Reshaping a minibinder against YoeB

The target is a putative mRNA interferase, YoeB, from Ignavibacteria; the sequence may represent just one domain.

Target sequence: MWSNESLRQIKNIKKNQPDEQKYLQKIAALIEDIQKSPFKGLGKPEPLKHKYEGCWSRRINIQDRLIYKVEKKEIQIISILGHYN

Its site combines a helix, with acidic Asp19, Glu20 and Glu32 around nonpolar Leu24, Ala28 and Ile31, and an isoleucine-rich strand running from Glu74 to Leu81.

Starting minibinder, 93 residues: MKKRLEIEGSLAVILQAYELNPEKGIKLFVKKYKNYKKNPGKPEAFLVTKEEYAEVFGEEALKKKEGKIKMSLDEFKRLIERMAKELEKYKKQ

In silico complex, binder last:
């Protein structure tokens, strides 16, 4: 039989999903989608220019982008870039 | 400087710290994420400093570390998913 403290802890975990957890889960979902379809899918994939020539981006959220490069044998995660205007 | 902990290594370093010691890795991620949120538009906020690296891996690891850390996409995804599941366990401690 479970204690009242154990039940309370389970409720708090489910109810209070932290912002950090959602951020990591979004990155994982993007990576899975990149592996399936490197150039289209989740996060509005866009080719980059200039100093990131040859790289692609996907949106993690409104502010942040995951930068990756597609090679013939692999995909490399280059950066996570913050938003700015 | 030849050491490569800047762009592609930041989250990978944190994930390696998590693999070595889940509590230290998660606390490091939470620290960098809070700093990142305070400084939007500065992607280097996720950069693991030499001091932070030594705190997790020991001072001896600094002497042997050169270049950037590479991680396969499968490993990267798996560690991210695991760390996300365990985040609450160690964040509040």
């Amino acid at each position: 039989m479970w204690s009242n403290e154990s039940l309370r802890q389970i409720k708090n975990i489910k109810k209070n999903q932290p912002d950090e957890q959602k951020y990591l889960q979004k990155i994982a979902a993007l990576i899975e989608d990149i592996q399936k379809s490197p150039f289209k899918g989740l996060g509005k994939p866009e080719p980059l220019k200039h100093k990131y020539e040859g790289c692609w981006s996907r949106r993690i959220n409104i502010q942040d982008r995951l930068i990756y490069k597609v090679e013939k044998k692999e995909i490399q995660i280059i950066s996570i870039l913050g938003h700015y205007n | 400087m030849k050491k490569r902990l800047e762009i592609e290594g930041s989250l990978a370093v944190i994930l390696q710290a998590y693999e070595l010691n889940p509590e230290k890795g998660i606390k490091l991620f939470v620290k960098k994420y809070k700093n990142y949120k305070k400084n939007p538009g500065k992607p280097e906020a996720f950069l693991v400093t030499k001091e932070e690296y030594a705190e997790v891996f020991g001072e001896e690891a600094l002497k042997k570390k050169e270049g950037k850390i590479k991680m396969s996409l499968d490993e990267f995804k798996r560690l991210i998913e695991r760390m996300a599941k365990e985040l609450e366990k160690y964040k509040k401690q």

All structures and binding outcomes here are predictions, not measurements. Each variant is built on the running best and compared with it.

Changing valine 30 to glutamate is predicted to be severely damaging. The valine, in the binder's second helix, only grazes target Glu20, and the variant cannot be placed reliably. Repulsion between the two acids is a plausible cause.

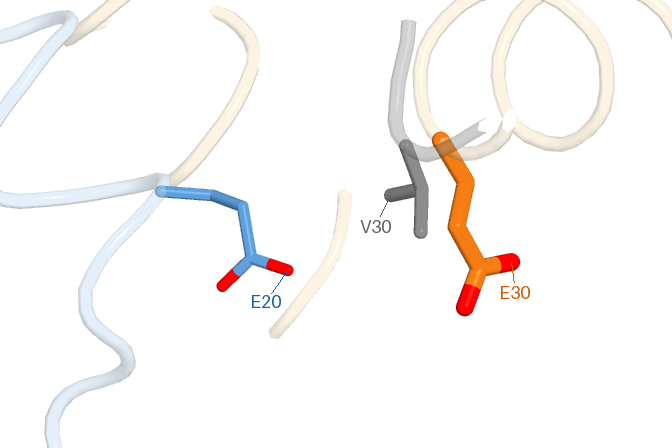
Valine 30 to glutamate, overlaid on the earlier pose near target Glu20, with the old side chain gray, the new one orange and the target blue. Dashes in these pictures mark polar contacts in a single prediction; the text follows the consensus of the predictions, so the two can differ.

A variant combining leucine 11 to tyrosine, lysine 37 to proline and glutamate 81 to glutamine comes out far behind in the prediction. Originally the leucine brushes target Ile27 and Ile80, the lysine forms a salt bridge with target Asp19, and the glutamate rests against target Ala28. No dependable pose remains. Proline removes a charge and may distort the helix, but its effect is not isolated.

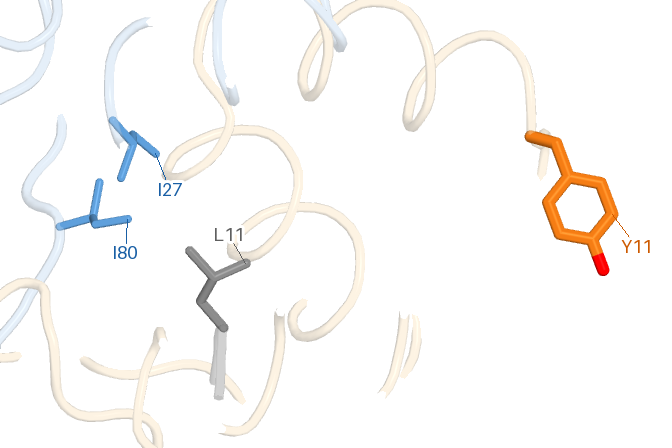
Leucine 11 to tyrosine, overlaid on the earlier pose beside target Ile27 and Ile80.

With glutamate 8 to isoleucine, the modelled interface improves. This loop position previously has no stable contact; now the pose shifts, the isoleucine lies against target Ile77, Ser79 and Ile80, and binder Ile7 also reaches target Ile80. A nonpolar side chain seems to suit that patch in this pose. The variant becomes the running best.

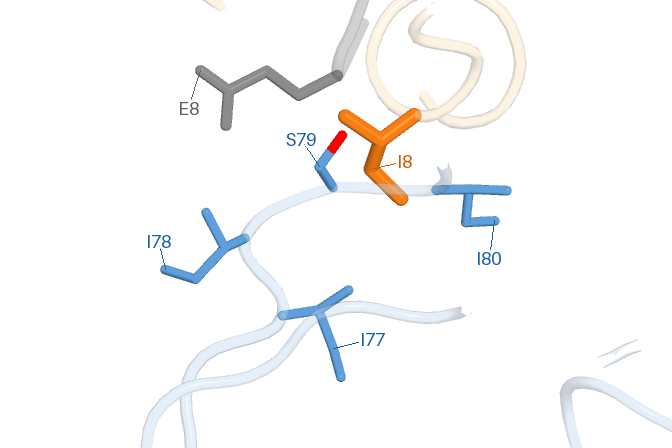
Glutamate 8 to isoleucine beside target Ile77 through Ile80, with the old binder overlaid on the new pose.

Alanine 84 to isoleucine makes the modelled interaction much weaker. The alanine, in the binder's fifth helix, touches target Leu24 and makes a backbone hydrogen bond to target Gln21. The variant has no convincing placement, perhaps because this arrangement leaves little room for a branched side chain.

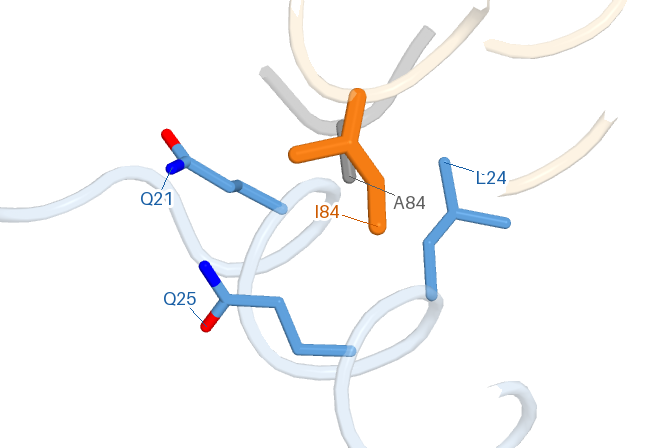
Alanine 84 to isoleucine, with target Gln21, Leu24 and Gln25.

Phenylalanine 29 to isoleucine is far inferior by the score. The ring projects from the binder's second helix onto target Glu20 and Leu24, and without it the pose becomes uncertain. Isoleucine is also hydrophobic, so shape and reach probably matter.

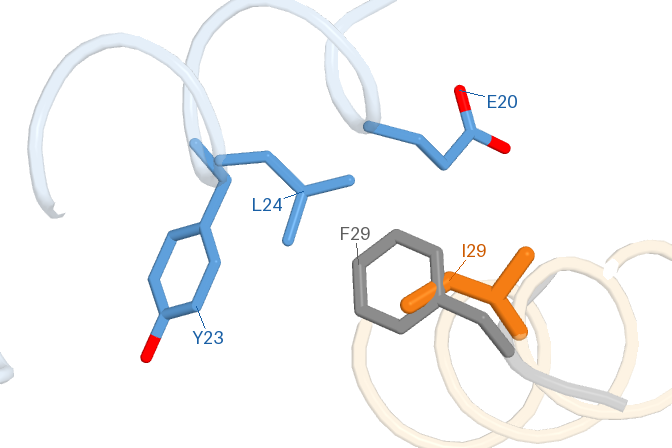
Phenylalanine 29 to isoleucine, overlaid on the earlier pose near target Glu20, Tyr23 and Leu24.

When leucine 5 to phenylalanine, glutamate 6 to proline and alanine 84 to leucine are combined, the modelled interface deteriorates sharply. In the binder's first strand, Leu5 has a backbone bond to target Gly82 and touches target Tyr84, while binder Glu6 engages target Ser79 and Leu81. The variant yields no reliable pose. Proline may disrupt the strand, or the new leucine may crowd target Gln21 and Leu24.

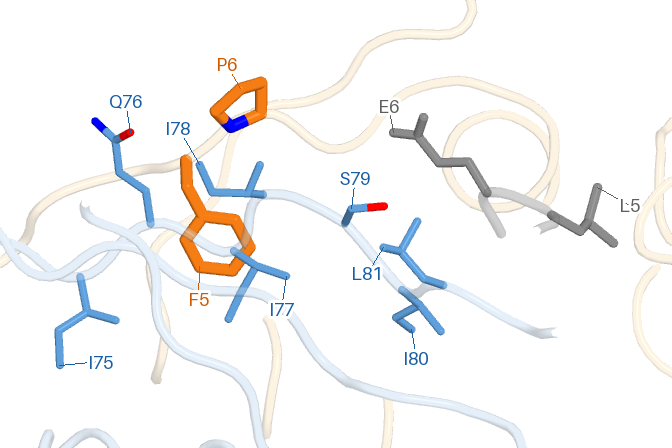
Glutamate 6 to proline and leucine 5 to phenylalanine, overlaid on the earlier pose along target Ile75 through Leu81.

Glutamate 6 to valine, proline 40 to glycine and alanine 84 to isoleucine together come out far ahead in the prediction. The pose shifts: binder position 6 leaves target Ser79 and Leu81, pairs its backbone with target Ile75 and Ile77, and sets its side chain against target Glu74 and Gln76. Binder Lys3 gains hydrogen bonds to target Gln35, Glu71 and Lys72, although some packing by binder Ile7, Ile8 and Leu73 is lost. Binder Gly40 stays peripheral, and binder Ile84 meets target Gln21, Leu24 and Gln25.

Valine favors strands, which may promote the pairing, but no single change can be credited. Notice that isoleucine 84, damaging alone, is accommodated in this company. All three changes enter the running best.

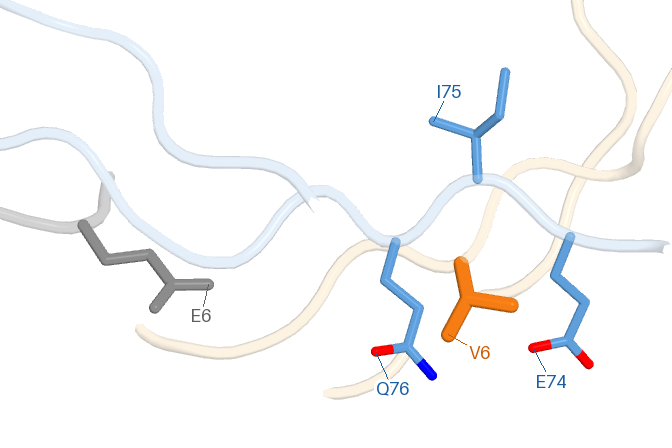
Glutamate 6 to valine beside target Glu74, Ile75 and Gln76, with the old binder overlaid on the new pose.

Combining isoleucine 8 to lysine, proline 43 to isoleucine and isoleucine 84 to lysine is predicted to be tolerated, with no real gain. Binder Lys8 keeps the backbone bond to target Ile77 and trades packing against target Ile78 for a hydrogen bond to target Gln76. Binder Lys84 leaves target Leu24 but bonds to target Gln21 and Gln25. Binder position 43 loses target Leu81, while bonds to target Ile80 and Gly82 appear elsewhere. These exchanges may cancel, and the running best stands.

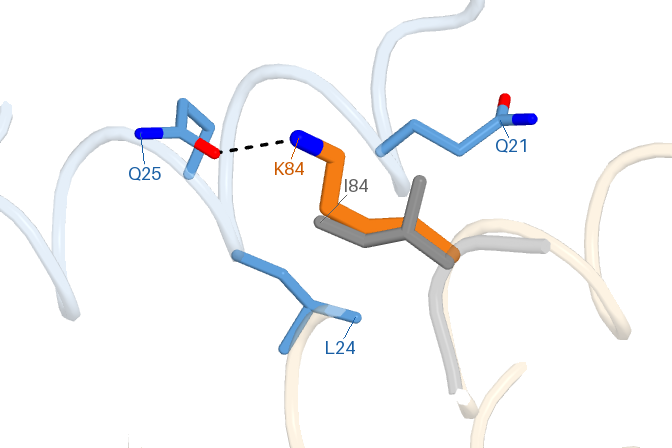
Isoleucine 84 to lysine, with target Gln21, Leu24 and Gln25.

Lysine 3 to aspartate, isoleucine 8 to lysine and lysine 91 to leucine leave the prediction about level. Binder Asp3 gives up the lysine's contacts along target Val70 through Ile75 and only skims target Gln35. Binder Lys8 again bonds to target Gln76, and binder Leu91 replaces a salt bridge to target Glu20 with packing against it and target Pro18. Neither original lysine looks indispensable. The changes are not kept.

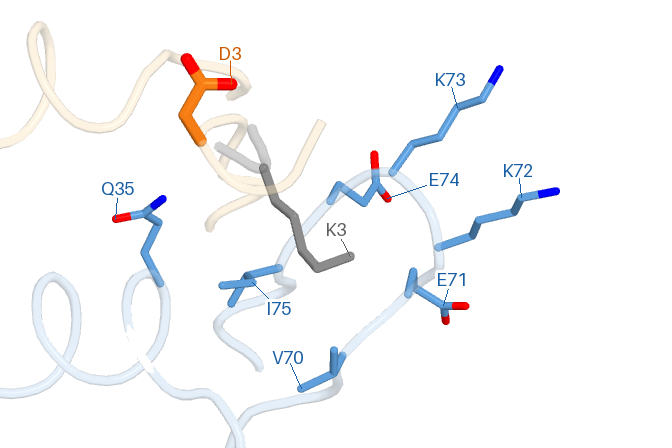
Lysine 3 to aspartate, with target Gln35 and Val70 through Ile75.

With leucine 5 to glutamine, valine 6 to leucine and tyrosine 36 to leucine, the modelled interaction gets much weaker. In a shifted pose, binder position 5 loses target Ile31 and Ile75, and position 6 loses its strand pairing. Binder Leu36 lacks the hydroxyl for tyrosine's hydrogen bond to target Asp64. Any of these losses could contribute.

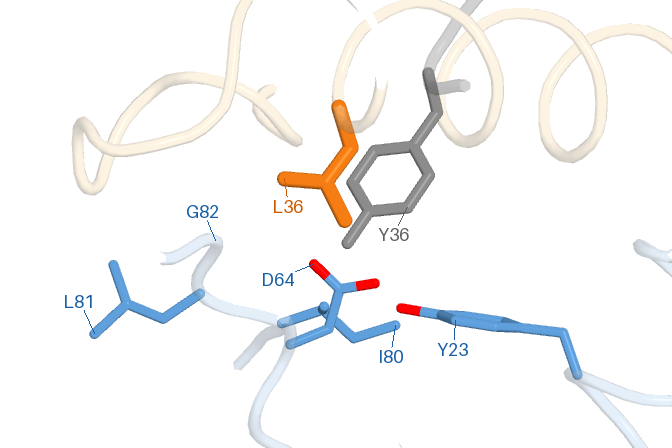
Tyrosine 36 to leucine, with target Tyr23, Asp64 and Ile80 through Gly82.

A variant carrying isoleucine 8 to glutamate, tyrosine 18 to phenylalanine and glycine 41 to methionine is superior by the score and becomes the running best. The restored glutamate preserves the backbone bond to target Ile77 and the packing against target Ile78, so isoleucine appears unnecessary in the present pose. Neither other new residue holds a contact. Binder Pro43 gains a backbone bond to target Gly82 and binder Lys91 reaches target Pro18, but the contacts do not reveal which change is responsible.

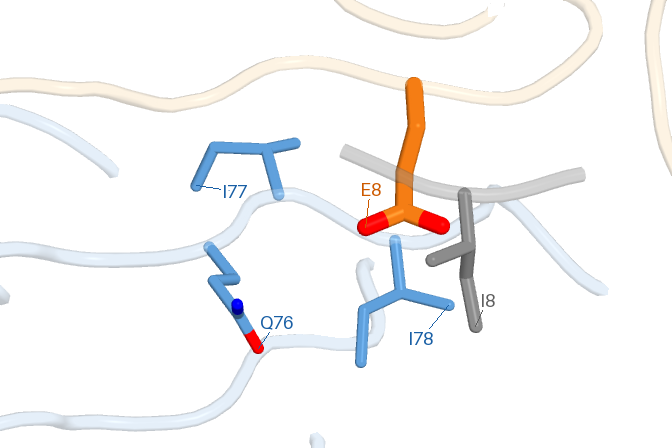
Isoleucine 8 to glutamate, with target Gln76, Ile77 and Ile78.

Isoleucine 7 to tyrosine is predicted to be very damaging. The isoleucine, in the binder's first strand, sits against target Ile77, whereas the tyrosine finds no lasting partner. The binder moves and its Lys3 loses contacts, suggesting that the ring does not fit the paired arrangement.

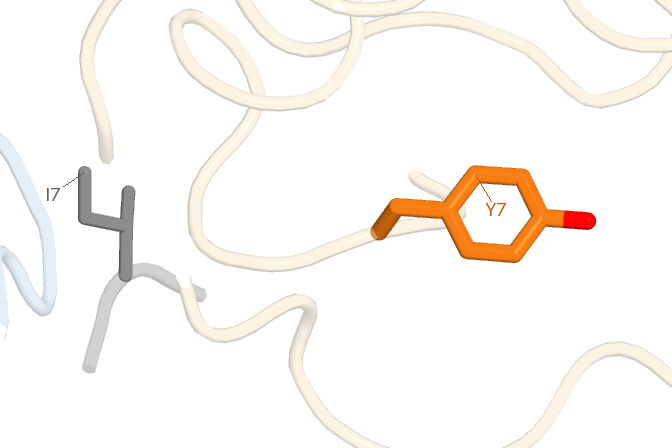
Isoleucine 7 to tyrosine, with the old binder overlaid on the new pose and no target residue near enough to draw.

Glutamate 88 to aspartate makes essentially no difference to the prediction and is not kept. This fifth-helix residue loses a glancing contact with target Gln21, and binder Lys91 leaves target Pro18. Both contacts seem to contribute little.

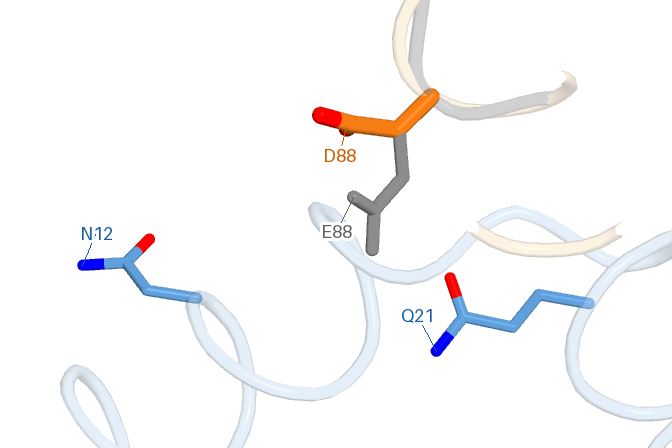
Glutamate 88 to aspartate, with target Asn12 and Gln21.

Leucine 87 to phenylalanine comes out behind in the prediction. Either side chain meets target Glu20 and Gln21, but elsewhere binder Leu73 loses target Ile31, binder Ile84 loses target Gln21, and binder Lys91 loses its salt bridge. The larger ring may nudge the fifth helix out of place.

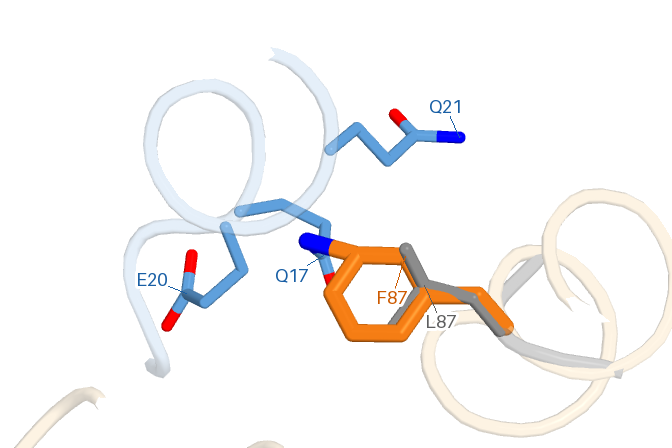
Leucine 87 to phenylalanine near target Gln17, Glu20 and Gln21, with the old binder overlaid on the new pose.

After valine 6 to glutamate, glycine 40 to proline and isoleucine 84 to alanine, the modelled interface deteriorates greatly. The proline touches target Gln63 and the alanine regains its contacts with target Gln21 and Leu24, but the pose shifts and binder position 6 no longer pairs with the target strand. This reversal supports the value of the earlier trio without separating its members.

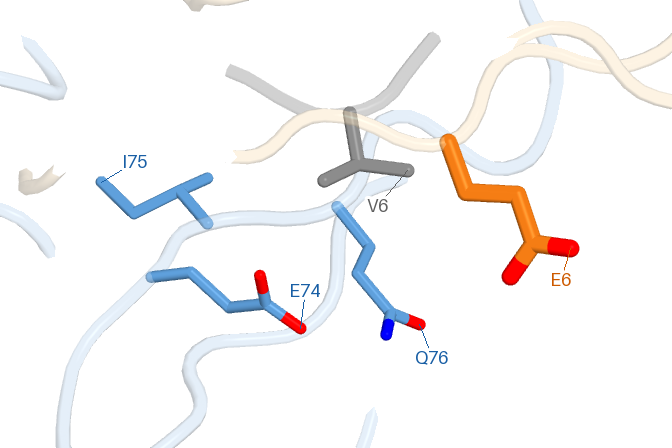
Valine 6 to glutamate, with target Glu74, Ile75 and Gln76.

The combination of arginine 4 to tyrosine, leucine 5 to tyrosine and glutamate 8 to lysine is far inferior by the score. Backbone pairing survives at binder positions 4 and 8, and binder Tyr5 even adds a hydrogen bond to target Ile31. Binder position 8 loses target Ile78, and binder Pro43 loses its bond to target Gly82. These modest losses hardly explain so large a drop.

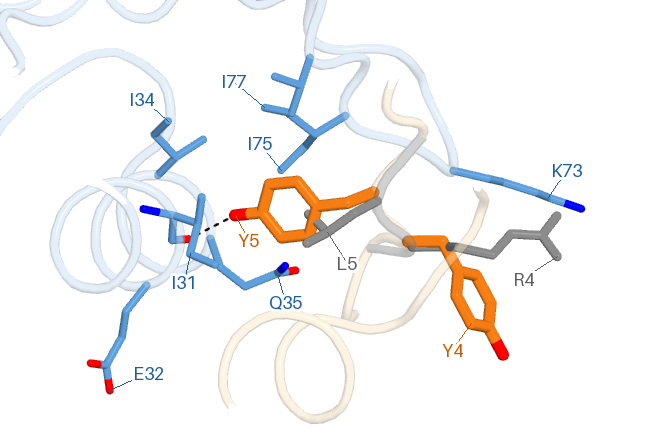
Leucine 5 to tyrosine and arginine 4 to tyrosine, with target Ile31, Gln35, Lys73, Ile75 and Ile77.

Valine 6 to serine, proline 43 to phenylalanine and isoleucine 80 to valine make the modelled interaction far weaker, leaving no trustworthy pose. Three parts of the binder change at once: the paired strand, the loop against target Gly82 and Asn85, and the helix over target Leu24 and Ala28. Serine's lower preference for strands is one possible cause.

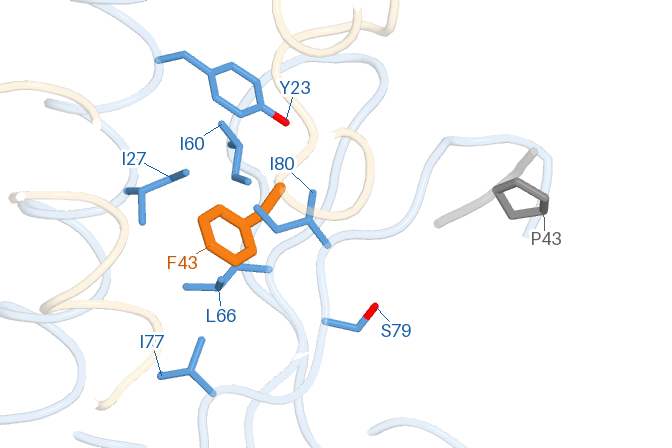
Proline 43 to phenylalanine, overlaid on the earlier pose near target Tyr23, Ile27, Ile77 and Ile80.

Together, valine 6 to threonine, glutamate 8 to aspartate and glutamate 88 to aspartate fall far behind in the prediction. The pose shifts, and binder positions 6 and 8 exchange backbone pairing for faint contacts around target Ile78. Binder Asp88 only grazes target Gln21 and is tolerated alone, so suspicion falls on the other two changes, even though threonine resembles valine in shape.

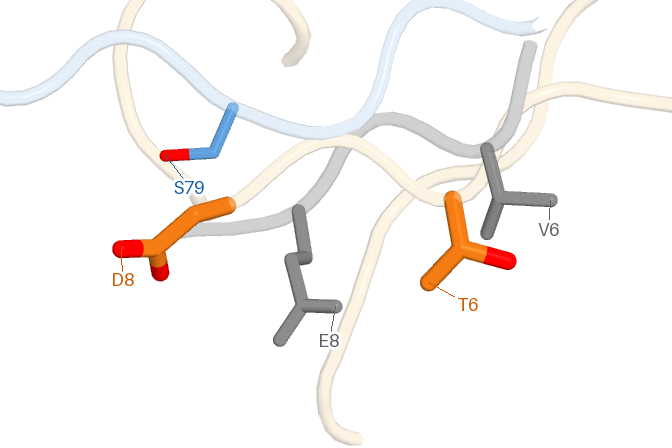
Valine 6 to threonine and glutamate 8 to aspartate near target Ser79, with the old binder overlaid on the new pose.

The overall best design carries glutamate 6 to valine, tyrosine 18 to phenylalanine, proline 40 to glycine, glycine 41 to methionine and alanine 84 to isoleucine. It is far superior to the start by the score, and its interface is confidently predicted.

Final sequence: MKKRLVIEGSLAVILQAFELNPEKGIKLFVKKYKNYKKNGMKPEAFLVTKEEYAEVFGEEALKKKEGKIKMSLDEFKRLIERMIKELEKYKKQ

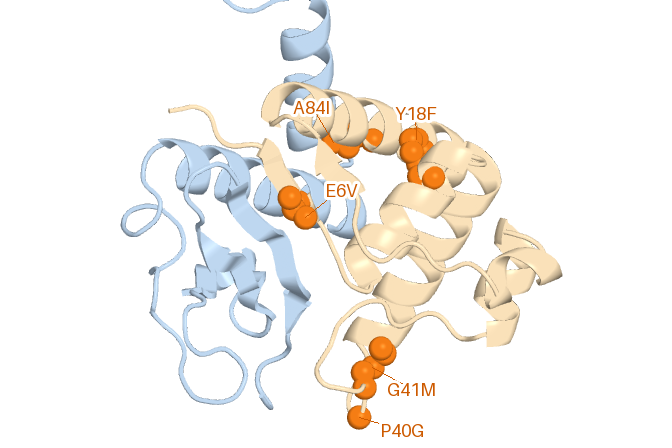
The final complex, with the target pale blue, the binder pale orange and side chains that differ from the start as orange spheres.

The predictions favor a binder that pairs its backbone, from positions 4 to 8, with target Lys73, Ile75 and Ile77. They favor compact hydrophobic side chains in that strand, as in binder Leu5, Val6 and Ile7, while position 8 can hold the pairing with isoleucine, glutamate or lysine. A binder loop adds backbone bonds from Pro43 and Ala45 to target Gly82 and Ile80.

Against the target helix, the favored design presents aromatic Phe29, Tyr33, Phe46 and Phe76, and aliphatic Leu73, Ile80, Met83, Ile84 and Leu87. Around them, binder Tyr36 bonds to target Asp64, and binder Lys77 and Lys91 pair with target Glu32 and Glu20. The predictions disfavor an acid at binder position 30, loss of the ring at 29, and aromatic bulk at 7 or 87. Every variant replacing binder Val6 falls far behind, though always alongside other changes, and whether bulk suits position 84 appears to depend on the pose.